Scientist: The target is a TfoX N-terminal domain-containing protein: MYKIVRNNEFVEYIKDILAPFGQITTRAMFGGYGIYKDRVIIGIIAESELYFKADSFTAKYFKSFGSQPFTYNSKNKLVTISYWKVLPEILDQQEELGKWVSMAFNVSINSKKVPHALNH

The starting antibody Fv, numbered sequentially along each chain, is: VH: QVQLVQSGAEVKKPGASVKVSCKASGYTFTNYPINWVRQATGQGLEWMGWMHPKTGSTGYAQKFQGRVTMTRNTSISTAYMELSSLRSEDTAVYYCARPLDRISLEDPFALDVWGQGTTVTVSS VL: QSVLTQPPSVSAAPGQKVTISCSGSSSINDFFGVYWYQQLPGTAPKLLIYSDSKRPSGIPDRFSGSKSGTSATLGITGLQTGDEADYYCGTSVLGKDLAGVFGGGTKLTVL

The two are predicted to dock like this:
């Protein structure tokens, strides 16, 4: 179980920077917040970090950029879920952030396939 | 001034290992992956893999999977490439290189900054 | 592992224009950029072109790049004897991991 540190301020910040990309809503979840674009989950906030939903294709980009997936302790074992840290460099660049929002959205819509940047 | 400076030439026998170093300066080492590329005498460039200093994550070319290990020491801004079970066909100049853009989706391995190269000779 | 095919050599006189081709049936596509590198004798490669047609700072505009379908082209105008070098195309591919690939190289001779 993870508790949100400075959750209200960070959550509002993330909602503000994601707002240009759609209707951004949040929902409190066990251990953090779910982040939704147009009612589709695109990410989570945990431990004052933003993570985007990824599949096997988009995870390769996150890995190559120096990110890593969210990991938490559950019953004495580490659990990794397919949500990868959005690096500060990406958060600071609206154009890149928008591409990543679109990729996470497409992953969520298509649970079988990775949305490629080729979808543009 | 962004710079990658590599260790000196090596002479090895077949079956040995070599570890080449690549020291970065002039930029934040942990923000960019380091790629390794080799070139045998009179031959083309051959991509070997990448290592990201922030996490230590790697992606190796299939040809080298199982023989190459790419690592780093972030406290001294240095990347390493170790190639084991050396053969005569591993004789080459080995380069480290850094991409132009740390987060490009379309150009992740447009290699802008190159080390000077390290000659590795494998002979019996 | 030349999934990118280049002619082995090209030549042209000083002041002329030359083009170097790079073909990649499955590796050159609309998403990943094509890169071009110049390697002068005895030196490390130098990035000339990325994203198909963009030049890094300091690369003169007589070097140009383009992509059409599964082919890319490096153009060099106003050839100088100092342009005599090996030229490599490159791109990125998605395999088990994100990976790089180079063409086999083209030797440019300035006659």
């Amino acid at each position: 179980m993870y508790k949100i540190v400075r959750n209200n301020e960070f959550v509002e910040y993330i909602k503000d920077i994601l707002a240009p990309f759609g209707q951004i809503t949040t929902r409190a979840m066990f251990g953090g917040y779910g982040i939704y674009k147009d009612r589709v989950i695109i990410g989570i906030i945990a431990e004052s970090e933003l993570y985007f939903k990824a599949d096997s294709f988009t995870a390769k980009y996150f890995k190559s950029f120096g990110s890593q997936p969210f990991t938490y302790n559950s019953k004495n074992k580490l659990v990794t879920i397919s949500y990868w840290k959005v690096l500060p460099e990406i958060l600071d660049q609206q154009e890149e952030l928008g591409k990543w929002v679109s990729m996470a959205f497409n992953v969520s819509i298509n649970s079988k396939k990775v949305p490629h940047a080729l979808n543009h | 001034q962004v710079q990658l400076v590599q260790s000196g030439a090596e002479v090895k026998k077949p079956g040995a290992s070599v570890k080449v170093s690549c020291k970065a300066s002039g930029y934040t080492f942990t923000n960019y992956p380091i790629n390794w590329v080799r070139q045998a005498t009179g031959q083309g460039l051959e991509w070997m893999g990448w290592m990201h200093p922030k996490t230590g994550s790697t992606g190796y070319a299939q040809k080298f999977q199982g023989r190459v290990t790419m690592t780093r020491n972030t406290s001294i801004s240095t990347a390493y490439m170790e190639l084991s079970s050396l053969r005569s066909e591993d004789t080459a100049v080995y380069y480290c290189a850094r991409p132009l853009d740390r987060i490009s989706l379309e150009d992740p391995f447009a290699l802008d900054v190159w080390g000077q190269g390290t000659t590795v000779t494998v002979s019996s | 592992q030349s999934v990118l095919t280049q002619p082995p050599s090209v030549s042209a006189a000083p002041g002329q224009k030359v083009t170097i081709s790079c073909s990649g049936s499955s590796s050159i596509n609309d998403f990943f950029g094509v890169y071009w590198y110049q390697q002068l004798p005895g030196t490390a490669p130098k990035l000339l072109i990325y994203s198909d047609s963009k030049r890094p700072s300091g690369i003169p505009d007589r070097f140009s790049g383009s992509k059409s379908g599964t082919s890319a082209t490096l153009g060099i105008t106003g050839l100088q004897t100092g342009d005599e070098a090996d030229y490599y195309c490159g791109t990125s591919v998605l395999g088990k991991d994100l990976a790089g690939v180079f063409g086999g190289g083209t030797k440019l001779t300035v006659l």

Every structure and binding effect discussed here is a computed prediction, not a measurement.

What does heavy T55->S + light F31->Y + light K96->Y do?

Colleague: Computed binding stays about level, so the starting design remains our reference, the best so far. Heavy S55 lies against target G66 and Q68, as threonine does. Light Y31 loses phenylalanine's contact with target Y61, while light Y96 gains a backbone hydrogen bond to target K60.

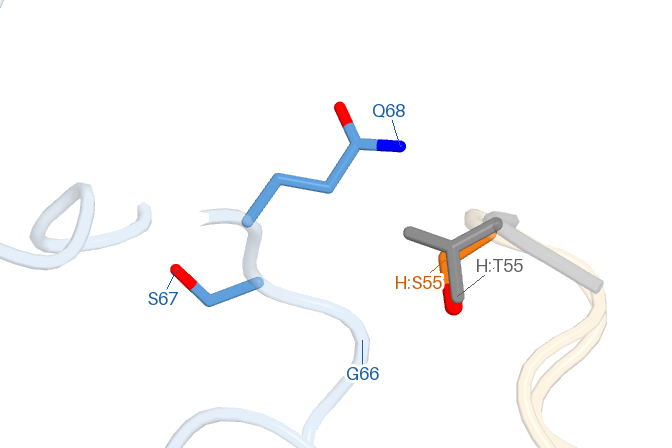
Heavy T55->S beside target G66, S67 and Q68, with the old side chain gray, the new one orange and target residues blue. Only one of the repeated predictions is pictured each time, with dashes for its possible hydrogen bonds; the discussion ignores those that don't recur across predictions.

Scientist: And heavy R102->Y + I103->W + E106->T?

Colleague: That is a large predicted loss. In the reference, heavy R102 rests on target E89, heavy I103 fits against target F65, E89 and I90, and heavy E106 forms a salt bridge with target K99. The variant cannot be placed reliably, so crowding by the rings and loss of the charge pair are only possible causes.

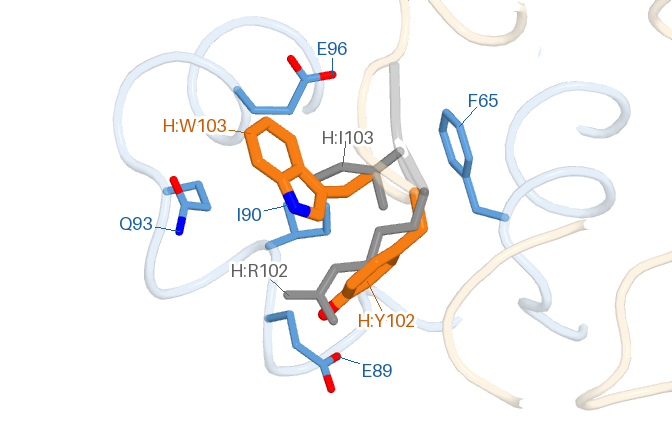
Heavy R102->Y + I103->W near target F65, E89 and I90.

Scientist: What about heavy H52->T + light L94->Y + light L98->I?

Colleague: The modelled interaction gets much weaker, with no dependable bound structure. Heavy H52 normally hydrogen-bonds to the backbone of target F65, and both light leucines touch target Y61. Threonine may be too short and the other replacements the wrong shape, but their effects cannot be separated.

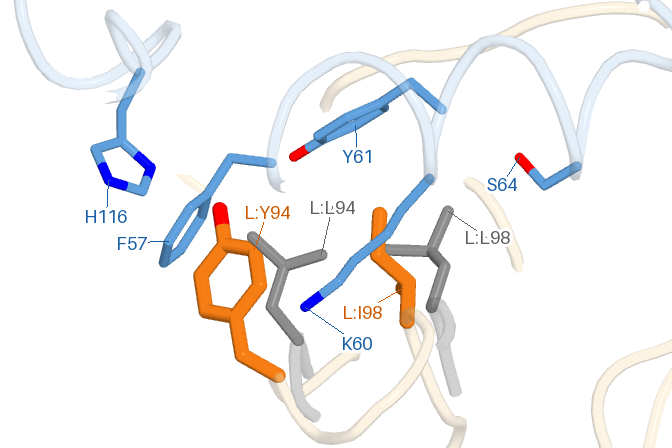
Light L94->Y + L98->I overlaid on the reference pose, near target F57, K60, Y61 and S64.

Scientist: How does light F32->H fare alone?

Colleague: Computed binding goes down sharply. Light F32 packs against target Y61, and a smaller, more polar ring may serve less well in these surroundings. Where the histidine would sit is uncertain.

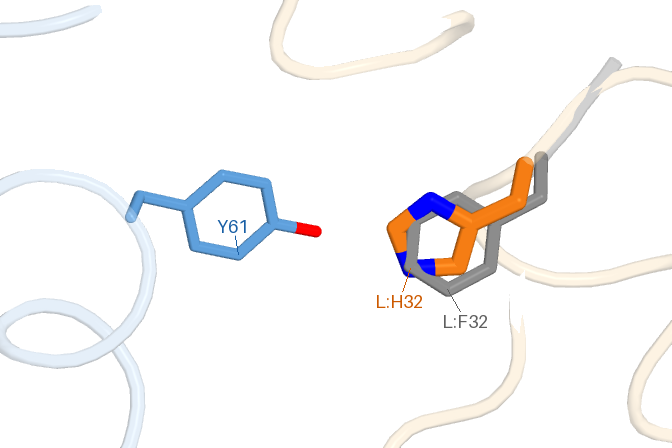
Light F32->H overlaid on the reference pose beside target Y61.

Scientist: What happens with heavy D101->N?

Colleague: The predicted effect is positive, and this becomes the reference. Neither residue at this CDR-H3 position keeps in contact with the target, so contacts do not explain it. Removing a negative charge might suit a loop that faces the acidic target residues E89 and E96.

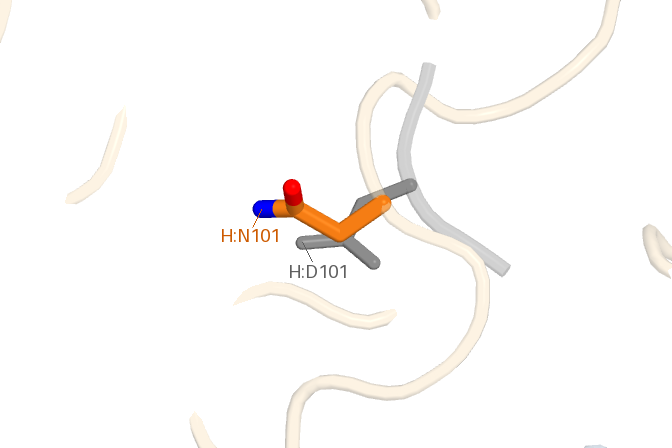
Heavy D101->N, with no target residue near enough to draw.

Scientist: With heavy N101 in place, what about heavy S57->Q + E106->A?

Colleague: It is predicted to destabilize the complex. Heavy Q57 keeps serine's contact with target K63, but alanine gives up the salt bridge to target K99. The bridge from heavy K54 to target E89 also disappears, making lost charge pairing a plausible cause.

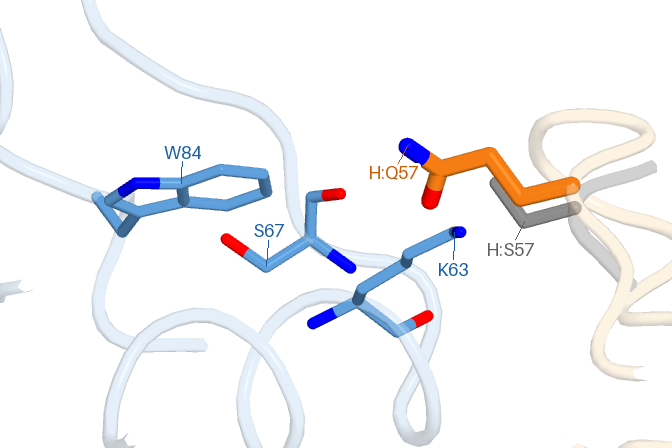
Heavy S57->Q near target K63, S67 and W84.

Scientist: And heavy P33->A + heavy E106->L + light K96->D?

Colleague: The modelled interaction gets weaker. Heavy L106 still lies against target K99 but cannot pair with its charge, and the heavy K54 bridge goes again. Before and after, heavy position 33 only grazes target S64, as light position 96 does target K60.

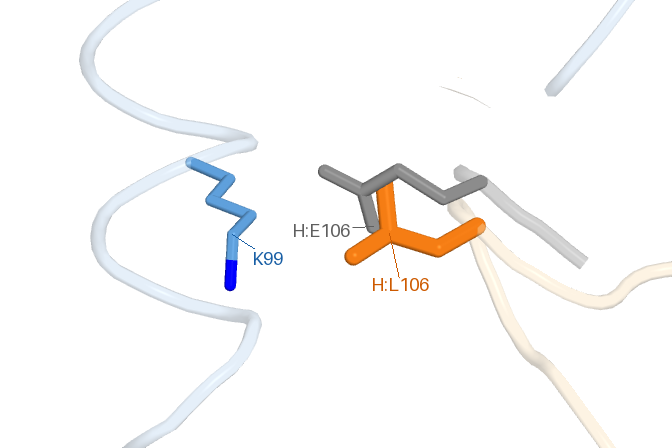
Heavy E106->L beside target K99.

Scientist: What comes of heavy S104->I + light F31->Y?

Colleague: The predicted effect is roughly neutral, so the reference stands. Heavy I104 makes fuller contact with target E96, while light Y31 lets go of target Y61. Heavy I103 gains a backbone hydrogen bond to target W100 as heavy L105 loses its own to target E96. These trades may cancel.

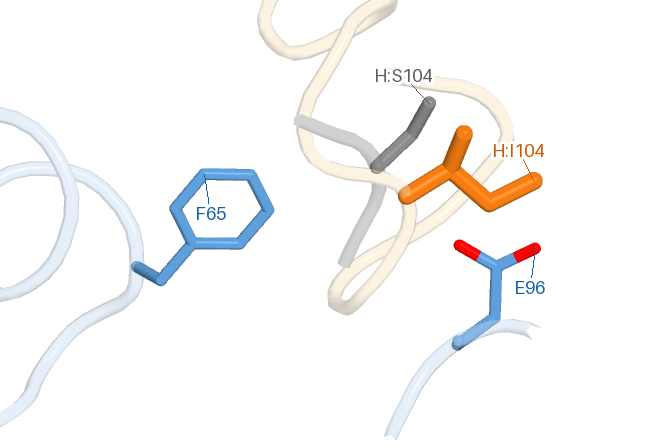
Heavy S104->I near target F65 and E96.

Scientist: How about light D97->P + L98->Y?

Colleague: The predicted effect is strongly negative, and no trustworthy arrangement emerges. In the reference, light D97 forms a salt bridge with target K63, and light L98 sits against target Y61 and S64. Proline removes the charge and restricts the backbone, while tyrosine needs more room. Either could disturb CDR-L3.

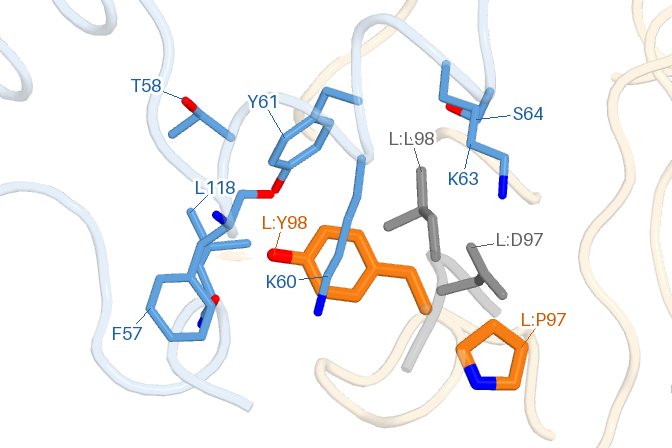
Light D97->P + L98->Y overlaid on the reference pose, near target K60, Y61, K63 and S64.

Scientist: What does heavy E106->L do by itself?

Colleague: Computed binding goes down. Leucine again touches target K99 without a salt bridge, and heavy K54 loses its bridge, although heavy S104 gains a hydrogen bond to target E96. This isolated substitution suggests that nonpolar contact cannot replace glutamate's charge.

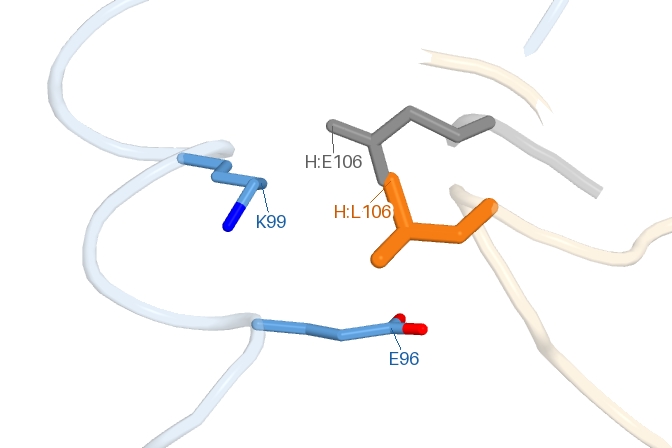
Heavy E106->L near target E96 and K99.

Scientist: And heavy N31->Y + light F32->Y?

Colleague: It is predicted to destabilize the complex severely, which the contacts do not explain. Heavy position 31 only brushes target E89 either way, and light Y32 keeps the packing against target Y61 while adding a hydrogen bond to it. An extra hydrogen bond does not guarantee a predicted gain.

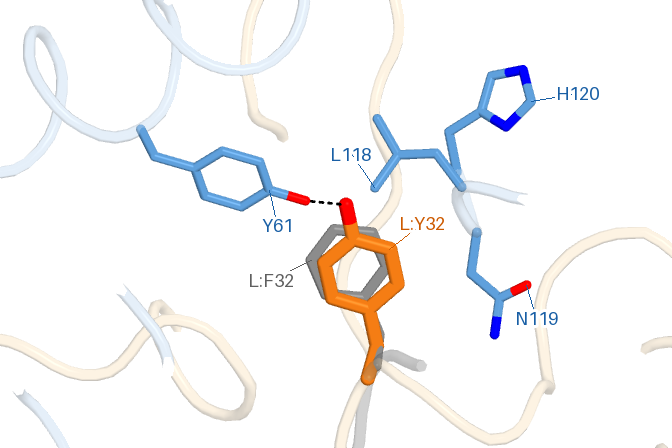
Light F32->Y near target Y61, L118, N119 and H120.

Scientist: What about heavy P108->V + light F32->H + light V34->F?

Colleague: The modelled interaction gets stronger, and all three substitutions enter the reference. Heavy V108 keeps proline's contact with target F65 and also reaches target Y61, which light H32 both packs against and hydrogen-bonds to. Light F34 makes no lasting target contact. The heavy K54 bridge is lost, so it seems dispensable, and light L98 leaves target S64. Since light F32->H alone gives a large predicted loss, histidine's value apparently depends on the residues around it.

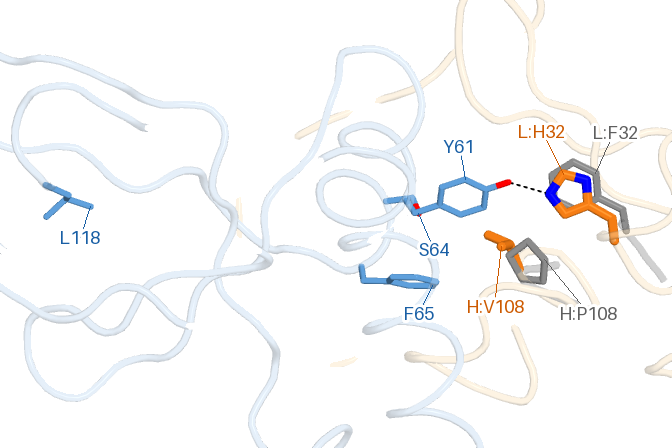
Heavy P108->V + light F32->H near target Y61, S64 and F65.

Scientist: How does heavy I103->F + S104->N + L105->F compare?

Colleague: Computed binding falls steeply, and the bound position becomes uncertain. In the reference, heavy I103 nestles among target E89, I90, Q93 and E96, and heavy L105 among target Y61, K99, W100 and M103, while heavy S104 hardly engages. The rings may be too bulky for those spaces.

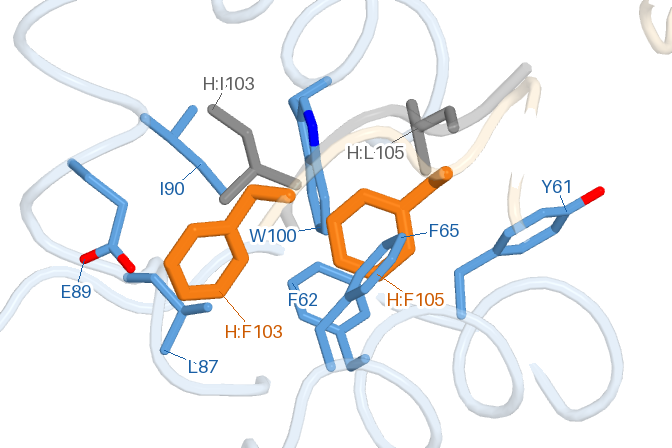
Heavy I103->F + L105->F overlaid on the reference pose, near target Y61, F65, I90 and W100.

Scientist: And heavy T55->K + L105->I?

Colleague: That gives a predicted loss. Heavy K55 gives up threonine's fit against target G66 and Q68, only skimming the latter. Heavy I105 retains leucine's partners, but other contacts slip, including heavy V108 against target Y61 and the backbone hydrogen bond from light G95 to target K60. Either substitution could be responsible.

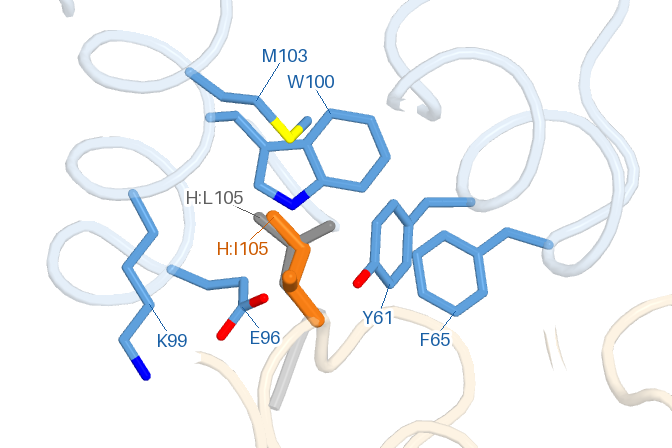
Heavy L105->I among target Y61, K99, W100 and M103.

Scientist: What follows from light H32->L + A99->P?

Colleague: The modelled interaction gets far weaker. Leucine touches target Y61, but its side chain cannot hydrogen-bond. Light V93 gains a backbone hydrogen bond to that tyrosine, yet light F31 parts from it, light L94 from target F57, and heavy S57 from target K63. Light position 99 has no stable target contact, though proline there could reshape the loop.

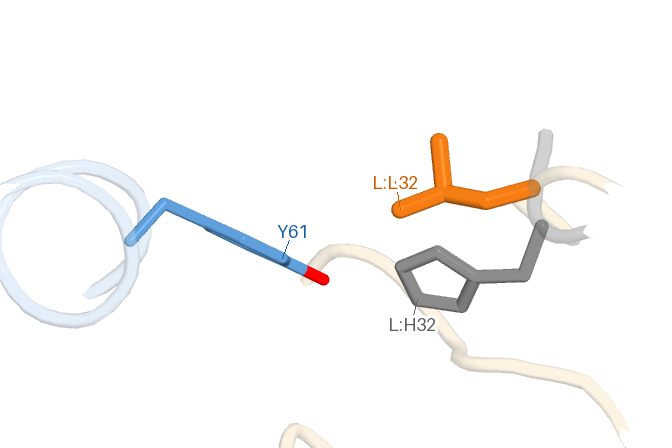
Light H32->L beside target Y61.

Scientist: What about light L94->G?

Colleague: The predicted effect is negative. Leucine covers target F57, K60 and Y61, and glycine has no side chain to do so. A new contact between heavy L105 and target F65 apparently cannot compensate for the lost hydrophobic packing.

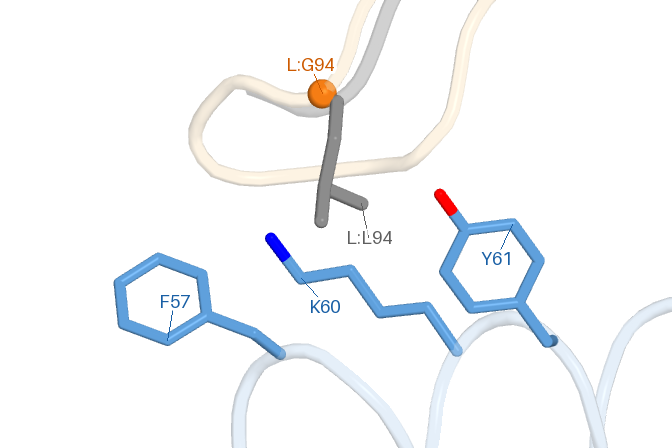
Light L94->G near target F57, K60 and Y61.

Scientist: And light K96->D + A99->S?

Colleague: Computed binding goes up, making this the reference. Light position 96 keeps a backbone hydrogen bond to target K60, and light S99 has no steady partner on the target. Light F31 and G95 lose their contacts, so the contacts offer no clear explanation. Aspartate may suit the positive charge of target K60 better than lysine does, but neither substitution is tested alone, and light K96->D also appears in the predicted loss alongside heavy P33->A + E106->L.

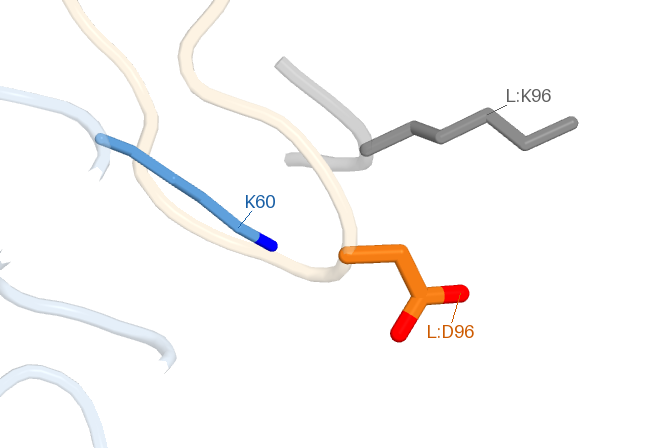
Light K96->D beside target K60.

Scientist: Which design is best overall?

Colleague: It carries heavy D101->N + P108->V and light F32->H + V34->F + K96->D + A99->S. It shows a large predicted gain over the start, with moderate confidence in the modelled interface.

Its sequence is: VH: QVQLVQSGAEVKKPGASVKVSCKASGYTFTNYPINWVRQATGQGLEWMGWMHPKTGSTGYAQKFQGRVTMTRNTSISTAYMELSSLRSEDTAVYYCARPLNRISLEDVFALDVWGQGTTVTVSS VL: QSVLTQPPSVSAAPGQKVTISCSGSSSINDFHGFYWYQQLPGTAPKLLIYSDSKRPSGIPDRFSGSKSGTSATLGITGLQTGDEADYYCGTSVLGDDLSGVFGGGTKLTVL

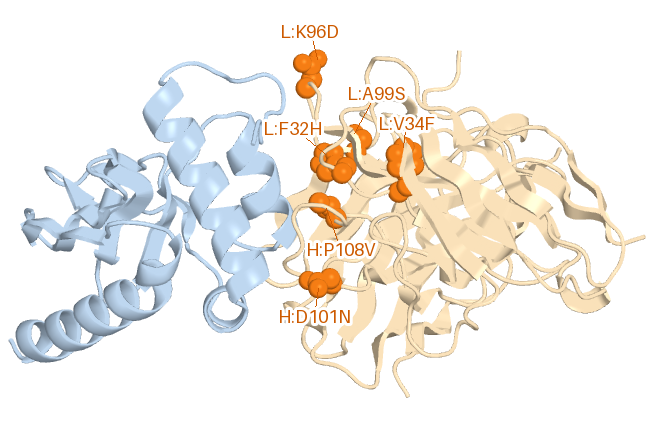
The whole final complex, with the target pale blue, the binder pale orange and side chains that differ from the start as orange spheres.

Scientist: What does this target want from a binder?

Colleague: The predictions favor surrounding target Y61 with aliphatic side chains, namely heavy L105 and V108 and light L94 and L98, while heavy I103 fits beside target I90. They favor a hydrogen-bonding light H32 in the company of heavy V108 and light F34. Heavy H52 and a small residue at heavy position 55 hold the stretch from target F65 to Q68.

For charge, they favor heavy E106 opposite target K99, despite the like charge of target E96 nearby, and the best design pairs heavy R102 with target E89. Neutral asparagine is preferred to aspartate at heavy position 101, and an acid may help at light position 96.

They argue against removing the charge of heavy E106 or the side chain of light L94. With less certainty, because those substitutions come in groups, they also disfavor prolines at light positions 97 and 99, and aromatic rings in place of heavy I103 and L105 or light L94 and L98.